Scientist: An arginine on the target's first helix meets both an aromatic ring and an acidic side chain of this nanobody. The target is Stage III sporulation protein D, from the Terrabacteria group.

Its sequence is: MHDYIKERTIRIGKYVVETRKTVRVIAKEFGVSKSTVHKDLSERLPEINPELANQVKEVLEYHKSIRHLRGGEATRKKYKFEPENETGNHNQPKPVG

The starting nanobody is: DVQLVESGGGLVQPGGSLRLSCAASGFTFSTTNVGWFRQAPGKEREFIGAIYGGVGFIYYAISERGRFTISRDNSKNTLYLQMNSLRPEDTAVYYCAASSRSGDDFSPESSFDYWGQGTLVTVSS

Computed backbone of the complex, before any changes:
């Protein structure tokens, strides 16, 4: 595996666990396509760092579950995500255009 | 529109240091992939490294690790290349580059569409 891809994959994986942002947001913030992020997290990360890959998989499965579970939102996932958003948004420059 | 203007090049002795600057305008600097390349006389253009996206993920070509540091100052729209322990082999024109498009899945150096005019670094005793 090319060194660039390995370094990017680990960095994206750690960022997913720390921030719990969606693949769409992460792709924009790293300057790569959504398909690249999916491939890094689903195909490459398990080969590089299986423990991190498991943590990332939990986040991705949570995002999938809340899209389907309008009336049955998982309470455990909800509380894990409560501290995440408002401070970070104030510190990020907004994109132009 | 998009402008990238390198500065800080010059003549330096082996073992010396230089800091190159790239003043950027005409695009959203803080979220754009920006990087450094160089081209020595008679050689192919060589990727040094880049900063990707708003998160600021930095990747260096393996050959350049340990001596060169890339950074940016979003308040000044400026990309920097700090070069230490310079060698005659580092003599080249150094280019700043940018891309607002998503990077290639496999290559750190693809999709850079905008280029400065370059600044010459000469390492000689």
């Amino acid at each position: 595996m090319h060194d660039y891809i390995k370094e990017r994959t680990i960095r994206i994986g750690k960022y997913v666990v720390e921030t719990r942002k969606t693949v769409r947001v992460i792709a924009k913030e790293f300057g790569v396509s959504k398909s690249t992020v999916h491939k890094d997290l689903s195909e490459r990360l398990p080969e590089i760092n299986p423990e991190l890959a498991n943590q990332v998989k939990e986040v991705l499965e949570y995002h999938k579950s809340i899209r389907h579970l309008r009336g049955g939102e998982a309470t455990r996932k909800k509380y894990k995500f409560e501290p995440e958003n408002e401070t970070g948004n104030h510190n990020q420059p907004k994109p132009v255009g | 529109d998009v402008q990238l203007v390198e500065s800080g090049g010059g003549l330096v002795q082996p073992g010396g240091s230089l800091r190159l600057s790239c003043a950027a305008s005409g695009f959203t600097f803080s979220t754009t992939n920006v990087g450094w390349f160089r081209q020595a006389p008679g050689k192919e253009r060589e990727f040094i490294g880049a900063i990707y996206g708003g998160v600021g993920f930095i990747y260096y070509a393996i050959s350049e690790r340990g001596r060169f540091t890339i950074s940016r100052d979003n308040s000044k729209n400026t990309l920097y290349l700090q070069m230490n322990s310079l060698r005659p082999e580092d003599t080249a024109v150094y280019y700043c580059a940018a891309s607002s498009r998503s990077g290639d899945d496999f290559s750190p150096e693809s999709s850079f569409d905008y280029w400065g005019q370059g600044t010459l670094v000469t390492v000689s005793s």

Colleague: That is target R8, with each chain numbered sequentially and no antibody scheme applied. All structures and effects here are computed predictions, with no binding measurements behind them. Each mutant builds on the best design so far, the incumbent, and its mutations carry forward only if it takes over.

Scientist: Binder G53, in CDR2, grazes target E29, F30 and G31. Can you tell me whether G to H at position 53 damages the interface?

Colleague: Yes, predicted binding suffers badly, and no reliable pose emerges. There is probably too little room for a ring.

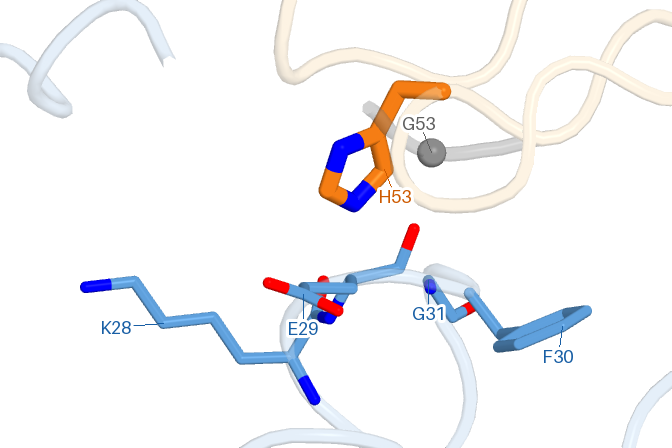
G to H at position 53 is overlaid on the earlier pose, with the old residue gray, the new orange, and target E29, F30 and G31 blue. Only one of the repeated predictions is pictured each time, with dashes for its possible hydrogen bonds; the text follows the consensus of the predictions, so the two can differ.

Scientist: Binder Y59 hydrogen-bonds to target D3 and lies against D3, Y4 and E7, while binder R101 brushes target G31. Summarise the consequence of Y to V at position 59 with R to G at position 101.

Colleague: Greatly reduced predicted binding, with no dependable pose. Losing the ring or loosening CDR3 with a glycine could be responsible.

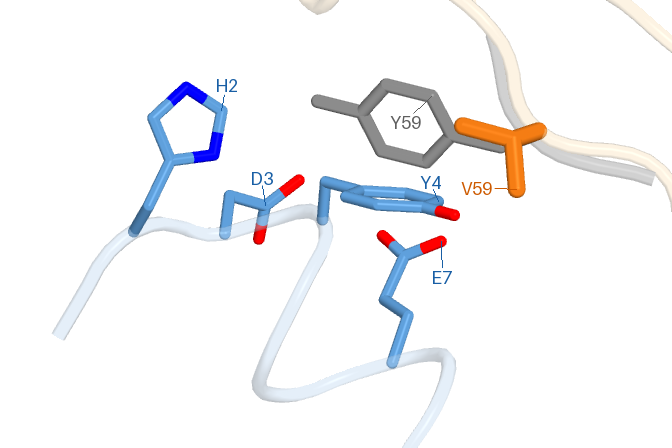
Y to V at position 59 is overlaid on the earlier pose beside target D3, Y4 and E7.

Scientist: Binder V55 rests against target Y15, E29 and F30, and shares a backbone hydrogen bond with E29. Is binding lost with V to K at position 55?

Colleague: Yes, modelled binding declines. The pose shifts, and lysine keeps Y15 and E29 but leaves F30. A compact hydrophobic group seems to suit this aromatic patch better.

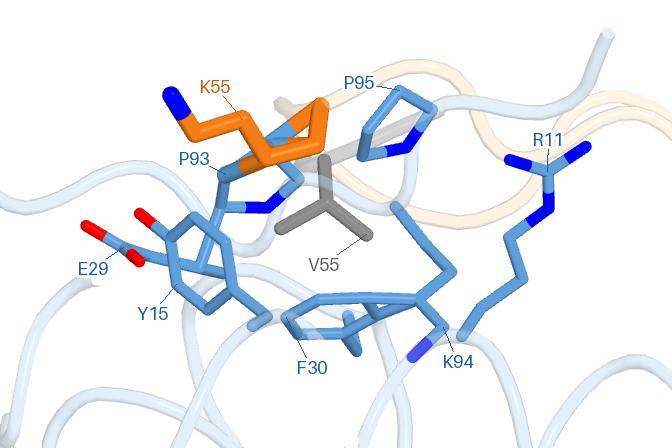
V to K at position 55 is shown with target Y15, E29 and F30.

Scientist: Binder F57 nestles among target Y4, E7, R8, R11 and F30. Does F to Y at position 57 damage the interface?

Colleague: Yes, binding is predicted to suffer. In a shifted pose the ring loses target Y4, and binder Y59 loses target D3. The pocket may not accommodate an added hydroxyl.

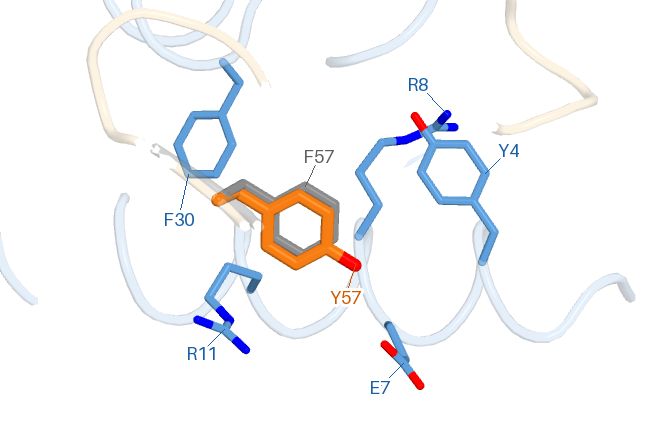
F to Y at position 57 appears among target Y4, R8 and F30, with the old binder overlaid on the new pose.

Scientist: Binder G54 makes a backbone hydrogen bond with target E29. Summarise the effect of G to R at position 54.

Colleague: Enhanced predicted binding, so this becomes the incumbent. Arginine keeps that bond, lies along E29 and forms a salt bridge with it. This apparently outweighs the nearby positive charge of target K21 and the loss of binder Y59's hydrogen bond to target D3.

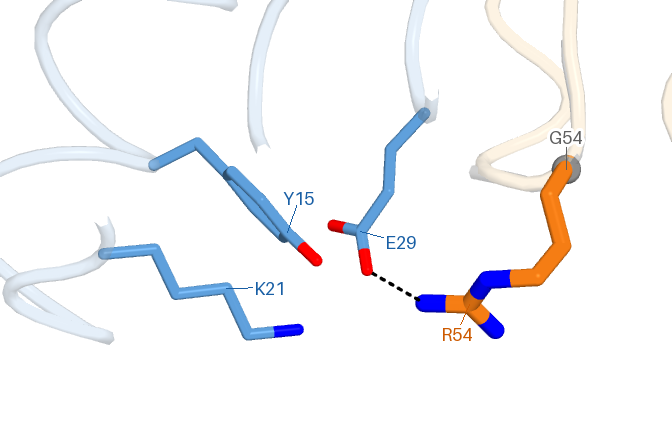
G to R at position 54 is shown with target Y15, K21 and E29.

Scientist: Binder R54 now pairs with target E29. In CDR3, binder D105 forms salt bridges with target R8, K39 and R44, close to D40. Is binding lost with R to P at position 54 plus D to S at position 105?

Colleague: Yes, computed binding declines. Proline still touches E29 but loses the backbone bond, while serine keeps a backbone bond to R8. Salt bridges vanish at both positions, so either mutation could be costly.

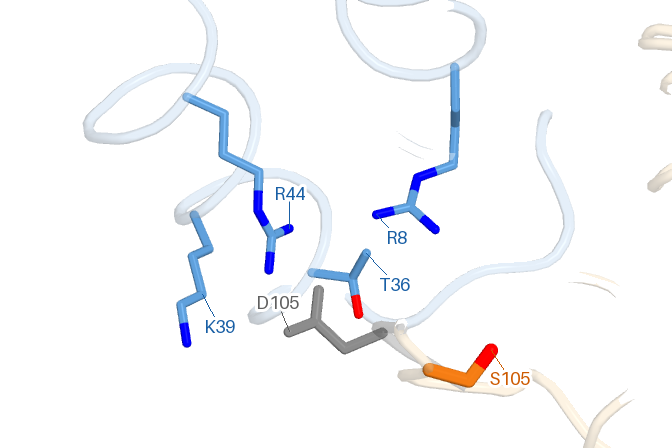
D to S at position 105 is shown with target R8, K39 and R44.

Scientist: Binder S102 sits against target V32 and S33. Would S to P at position 102 harm the interface?

Colleague: No, it is predicted to benefit binding, and this mutant is the new incumbent. Proline touches the same residues, so the contacts don't explain the gain. It may stiffen CDR3 in a useful shape.

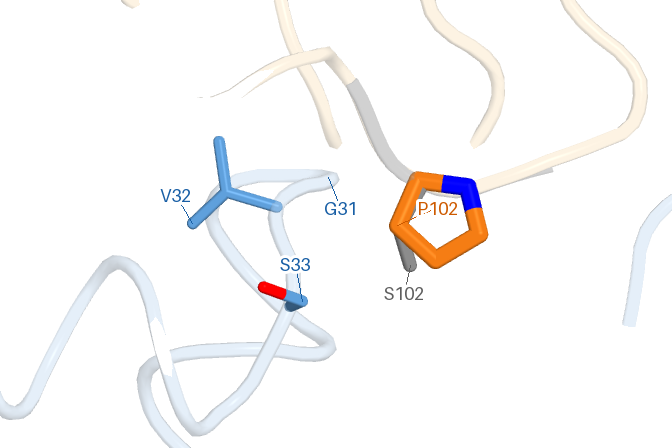
S to P at position 102 appears beside target V32 and S33, with the old binder overlaid on the new pose.

Scientist: In CDR1, binder T32 has no lasting target contact, and N33 hydrogen-bonds to the backbone of target G31. Sum up T to I at position 32 with N to K at position 33.

Colleague: Reduced binding in the prediction. Neither new residue holds the target, and binder P102 leaves target S33. The lost hydrogen bond is a plausible cause, though the two mutations can't be separated.

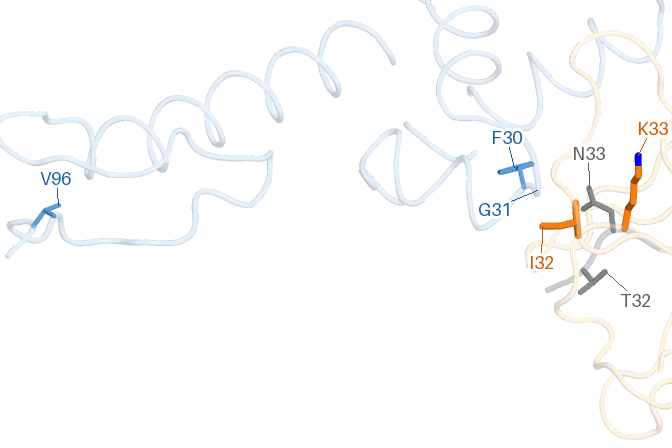
T to I at position 32 and N to K at position 33 are shown with target F30 and G31.

Scientist: Binder F27 skims target V96, and binder F57 fills the pocket between target Y4 and F30. Is binding lost with F to Y at position 27 and F to Q at position 57?

Colleague: Yes, predicted binding falls sharply, and the pose moves. Binder Y27 has no stable contact. Glutamine touches target R8 and hydrogen-bonds to R11, but gives up Y4, E7 and F30. Removing that ring probably matters most, although both positions change.

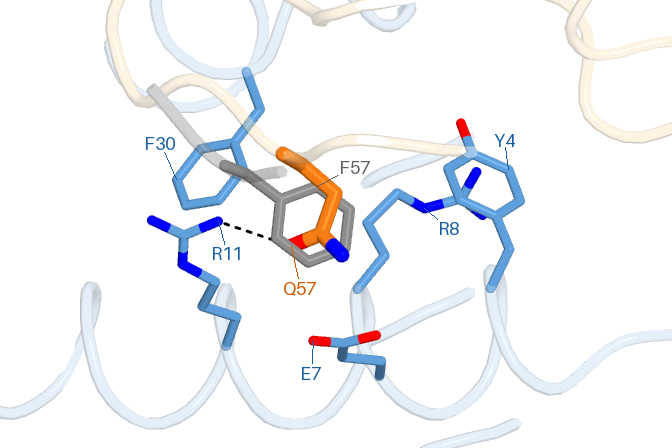
F to Q at position 57 is shown with target Y4, R8, R11 and F30.

Scientist: Binder G53 still lies lightly against target E29, F30 and G31. Can you tell me whether G to K at position 53 damages the interface?

Colleague: Yes, binding is expected to suffer severely, with no trustworthy pose. Flexible lysine fails as histidine does, which suggests a lack of space.

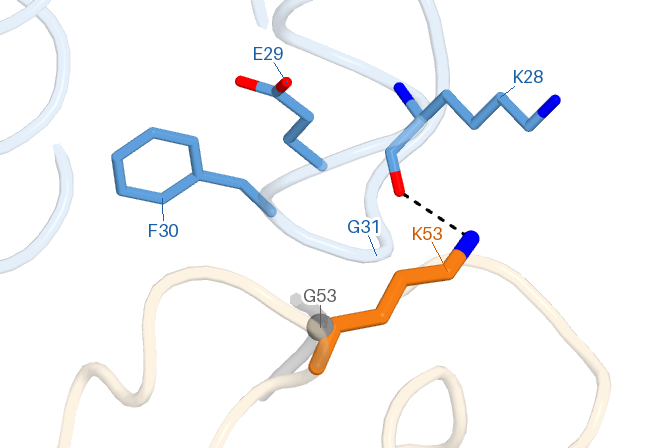
G to K at position 53 is shown with target E29, F30 and G31.

Scientist: Binder S99, in CDR3, makes no consistent target contact. Summarise the consequence of S to R at position 99.

Colleague: Reduced modelled binding. Arginine hydrogen-bonds to the backbone of target G31, but binder G103 loses its own bond there. Binder P102 and D105 also lose target S33 and K39, respectively. The new contact seems to disturb the rest of the loop.

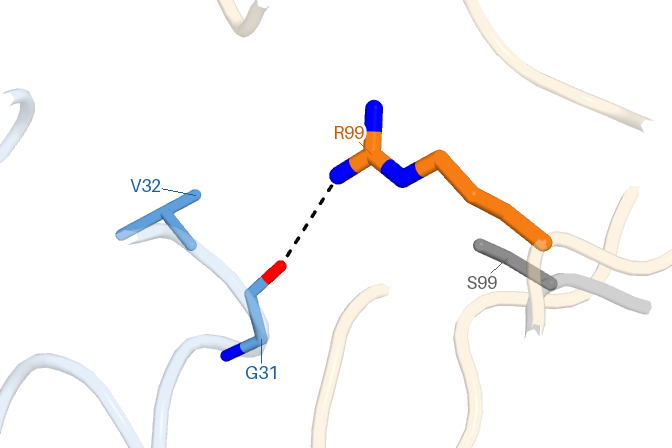
S to R at position 99 is shown with target G31 and V32.

Scientist: Binder P108 leans on target Y4. Is binding lost with P to A at position 108?

Colleague: Yes, predicted binding declines. Alanine loses Y4, the pose shifts, and binder P102 and G103 release the target's G31 to S33 loop, although binder D104 gains target R8. Proline may both supply a contact and brace CDR3.

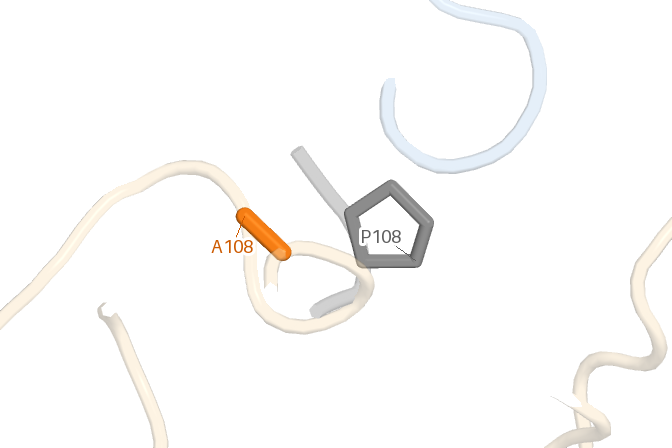
P to A at position 108 appears with the old binder overlaid on the new pose and no target residue near enough to draw.

Scientist: Binder F106 only grazes target Y4, I5, K39 and R44, and binder S107 brushes Y4. Does F to L at position 106 with S to F at position 107 hurt the interface?

Colleague: No, computed binding improves, and both mutations join the incumbent. The new side chains make only glancing contact, while binder D104 gains a backbone hydrogen bond to target R8. The loop may settle more favorably, but neither mutation can be credited alone.

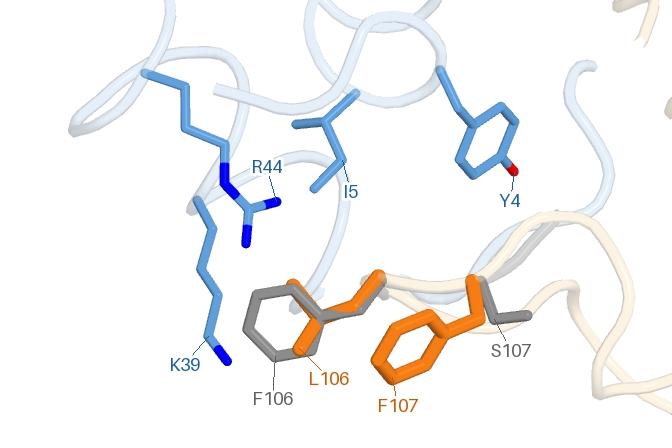
F to L at position 106 and S to F at position 107 are shown with target Y4, I5 and R44.

Scientist: Binder P102 covers target V32 and S33, and binder D105 pairs with target R8, K39 and R44. Sum up P to N at position 102 with D to S at position 105.

Colleague: Much weaker predicted binding. Asparagine touches target G31 and V32, and serine meets T36 and keeps the backbone bond to R8. The salt bridges go, as do the incumbent's hydrogen bonds from binder D104 to target R8 and from binder R54 to target Y15. Both mutants with S105 fare worse, suggesting that the charge matters, but neither isolates it.

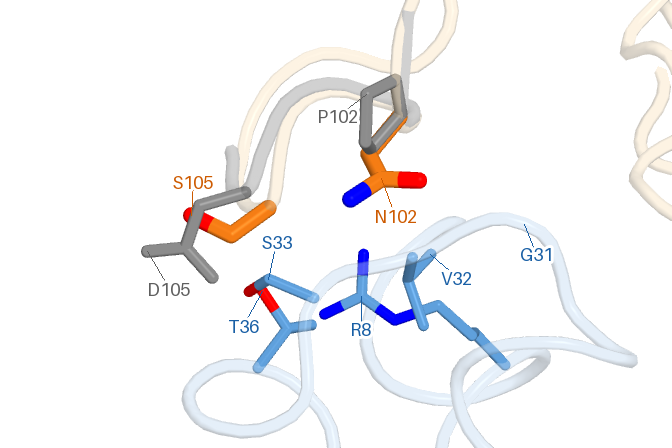
P to N at position 102 and D to S at position 105 appear near target R8, V32 and T36, with the old binder overlaid on the new pose.

Scientist: Binder Y59 lies across target D3, Y4 and E7, and binder G103 shares a backbone bond with target G31. Is binding lost with Y to K at position 59 and G to E at position 103?

Colleague: Yes, modelled binding declines. Lysine keeps only Y4, while glutamate adds contact with target V32 and a backbone bond to S33. The pose shifts, parting binder Y52 from target Y4 and binder F57 from target F30. Lost aromatic packing may outweigh the additions.

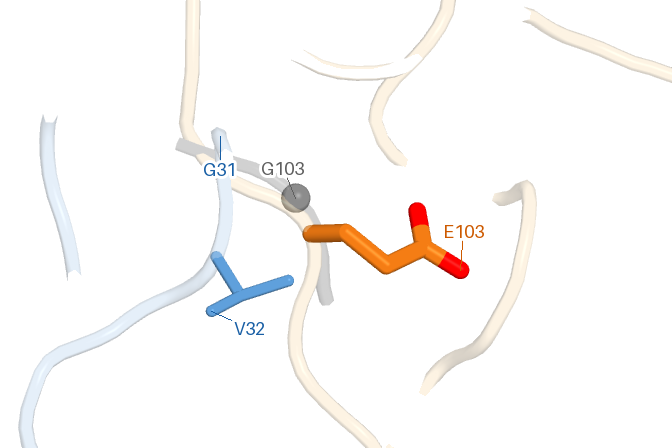
G to E at position 103 appears beside target G31 and V32, with the old binder overlaid on the new pose.

Scientist: Binder N33 bonds to target G31, and binder Y59 still spans target D3, Y4 and E7. Would N to F at position 33 with Y to V at position 59 damage the interface?

Colleague: Yes, predicted binding suffers greatly. The pose changes, phenylalanine finds no steady partner, and valine reaches only Y4. Every mutant replacing Y59 fares worse, hinting that its broad ring is useful, though each carries another mutation.

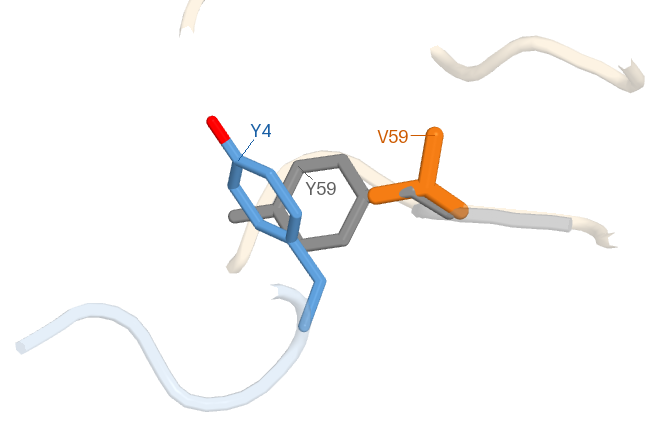
Y to V at position 59 appears beside target Y4, with the old binder overlaid on the new pose.

Scientist: Which design is best overall?

Colleague: The one combining G to R at position 54, S to P at position 102, F to L at position 106 and S to F at position 107. It has a confidently modelled interface and is predicted to be far better than the start.

Its sequence is: DVQLVESGGGLVQPGGSLRLSCAASGFTFSTTNVGWFRQAPGKEREFIGAIYGRVGFIYYAISERGRFTISRDNSKNTLYLQMNSLRPEDTAVYYCAASSRPGDDLFPESSFDYWGQGTLVTVSS

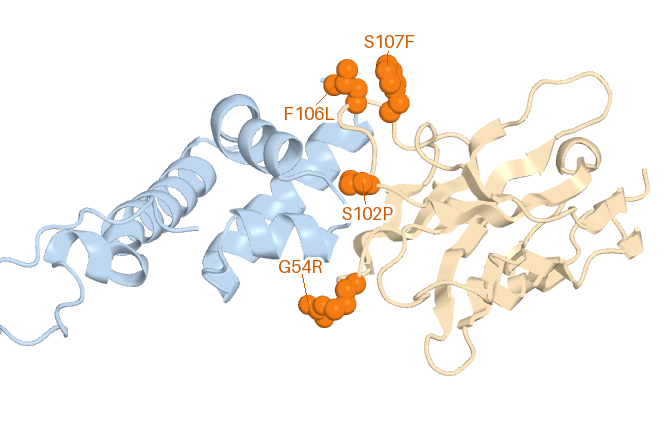
The final complex shows the target pale blue, the binder pale orange and the changed side chains as orange spheres.

Scientist: What does this target want from a binder?

Colleague: In CDR2, the predictions favor phenylalanine at 57 in the pocket between target Y4 and F30, tyrosines at 52 and 59 against Y4, a compact hydrophobic residue at 55, and arginine at 54 to pair with target E29. In CDR3, they favor prolines at 102 and 108, and leucine at 106 together with phenylalanine at 107. With less direct support, they also favor an acidic residue at 105 facing target R8, K39 and R44, and binder N33 and G103 holding the backbone of target G31. They argue against bulk in place of glycine at 53, added polarity at 57, and long positive side chains at 55 or 99.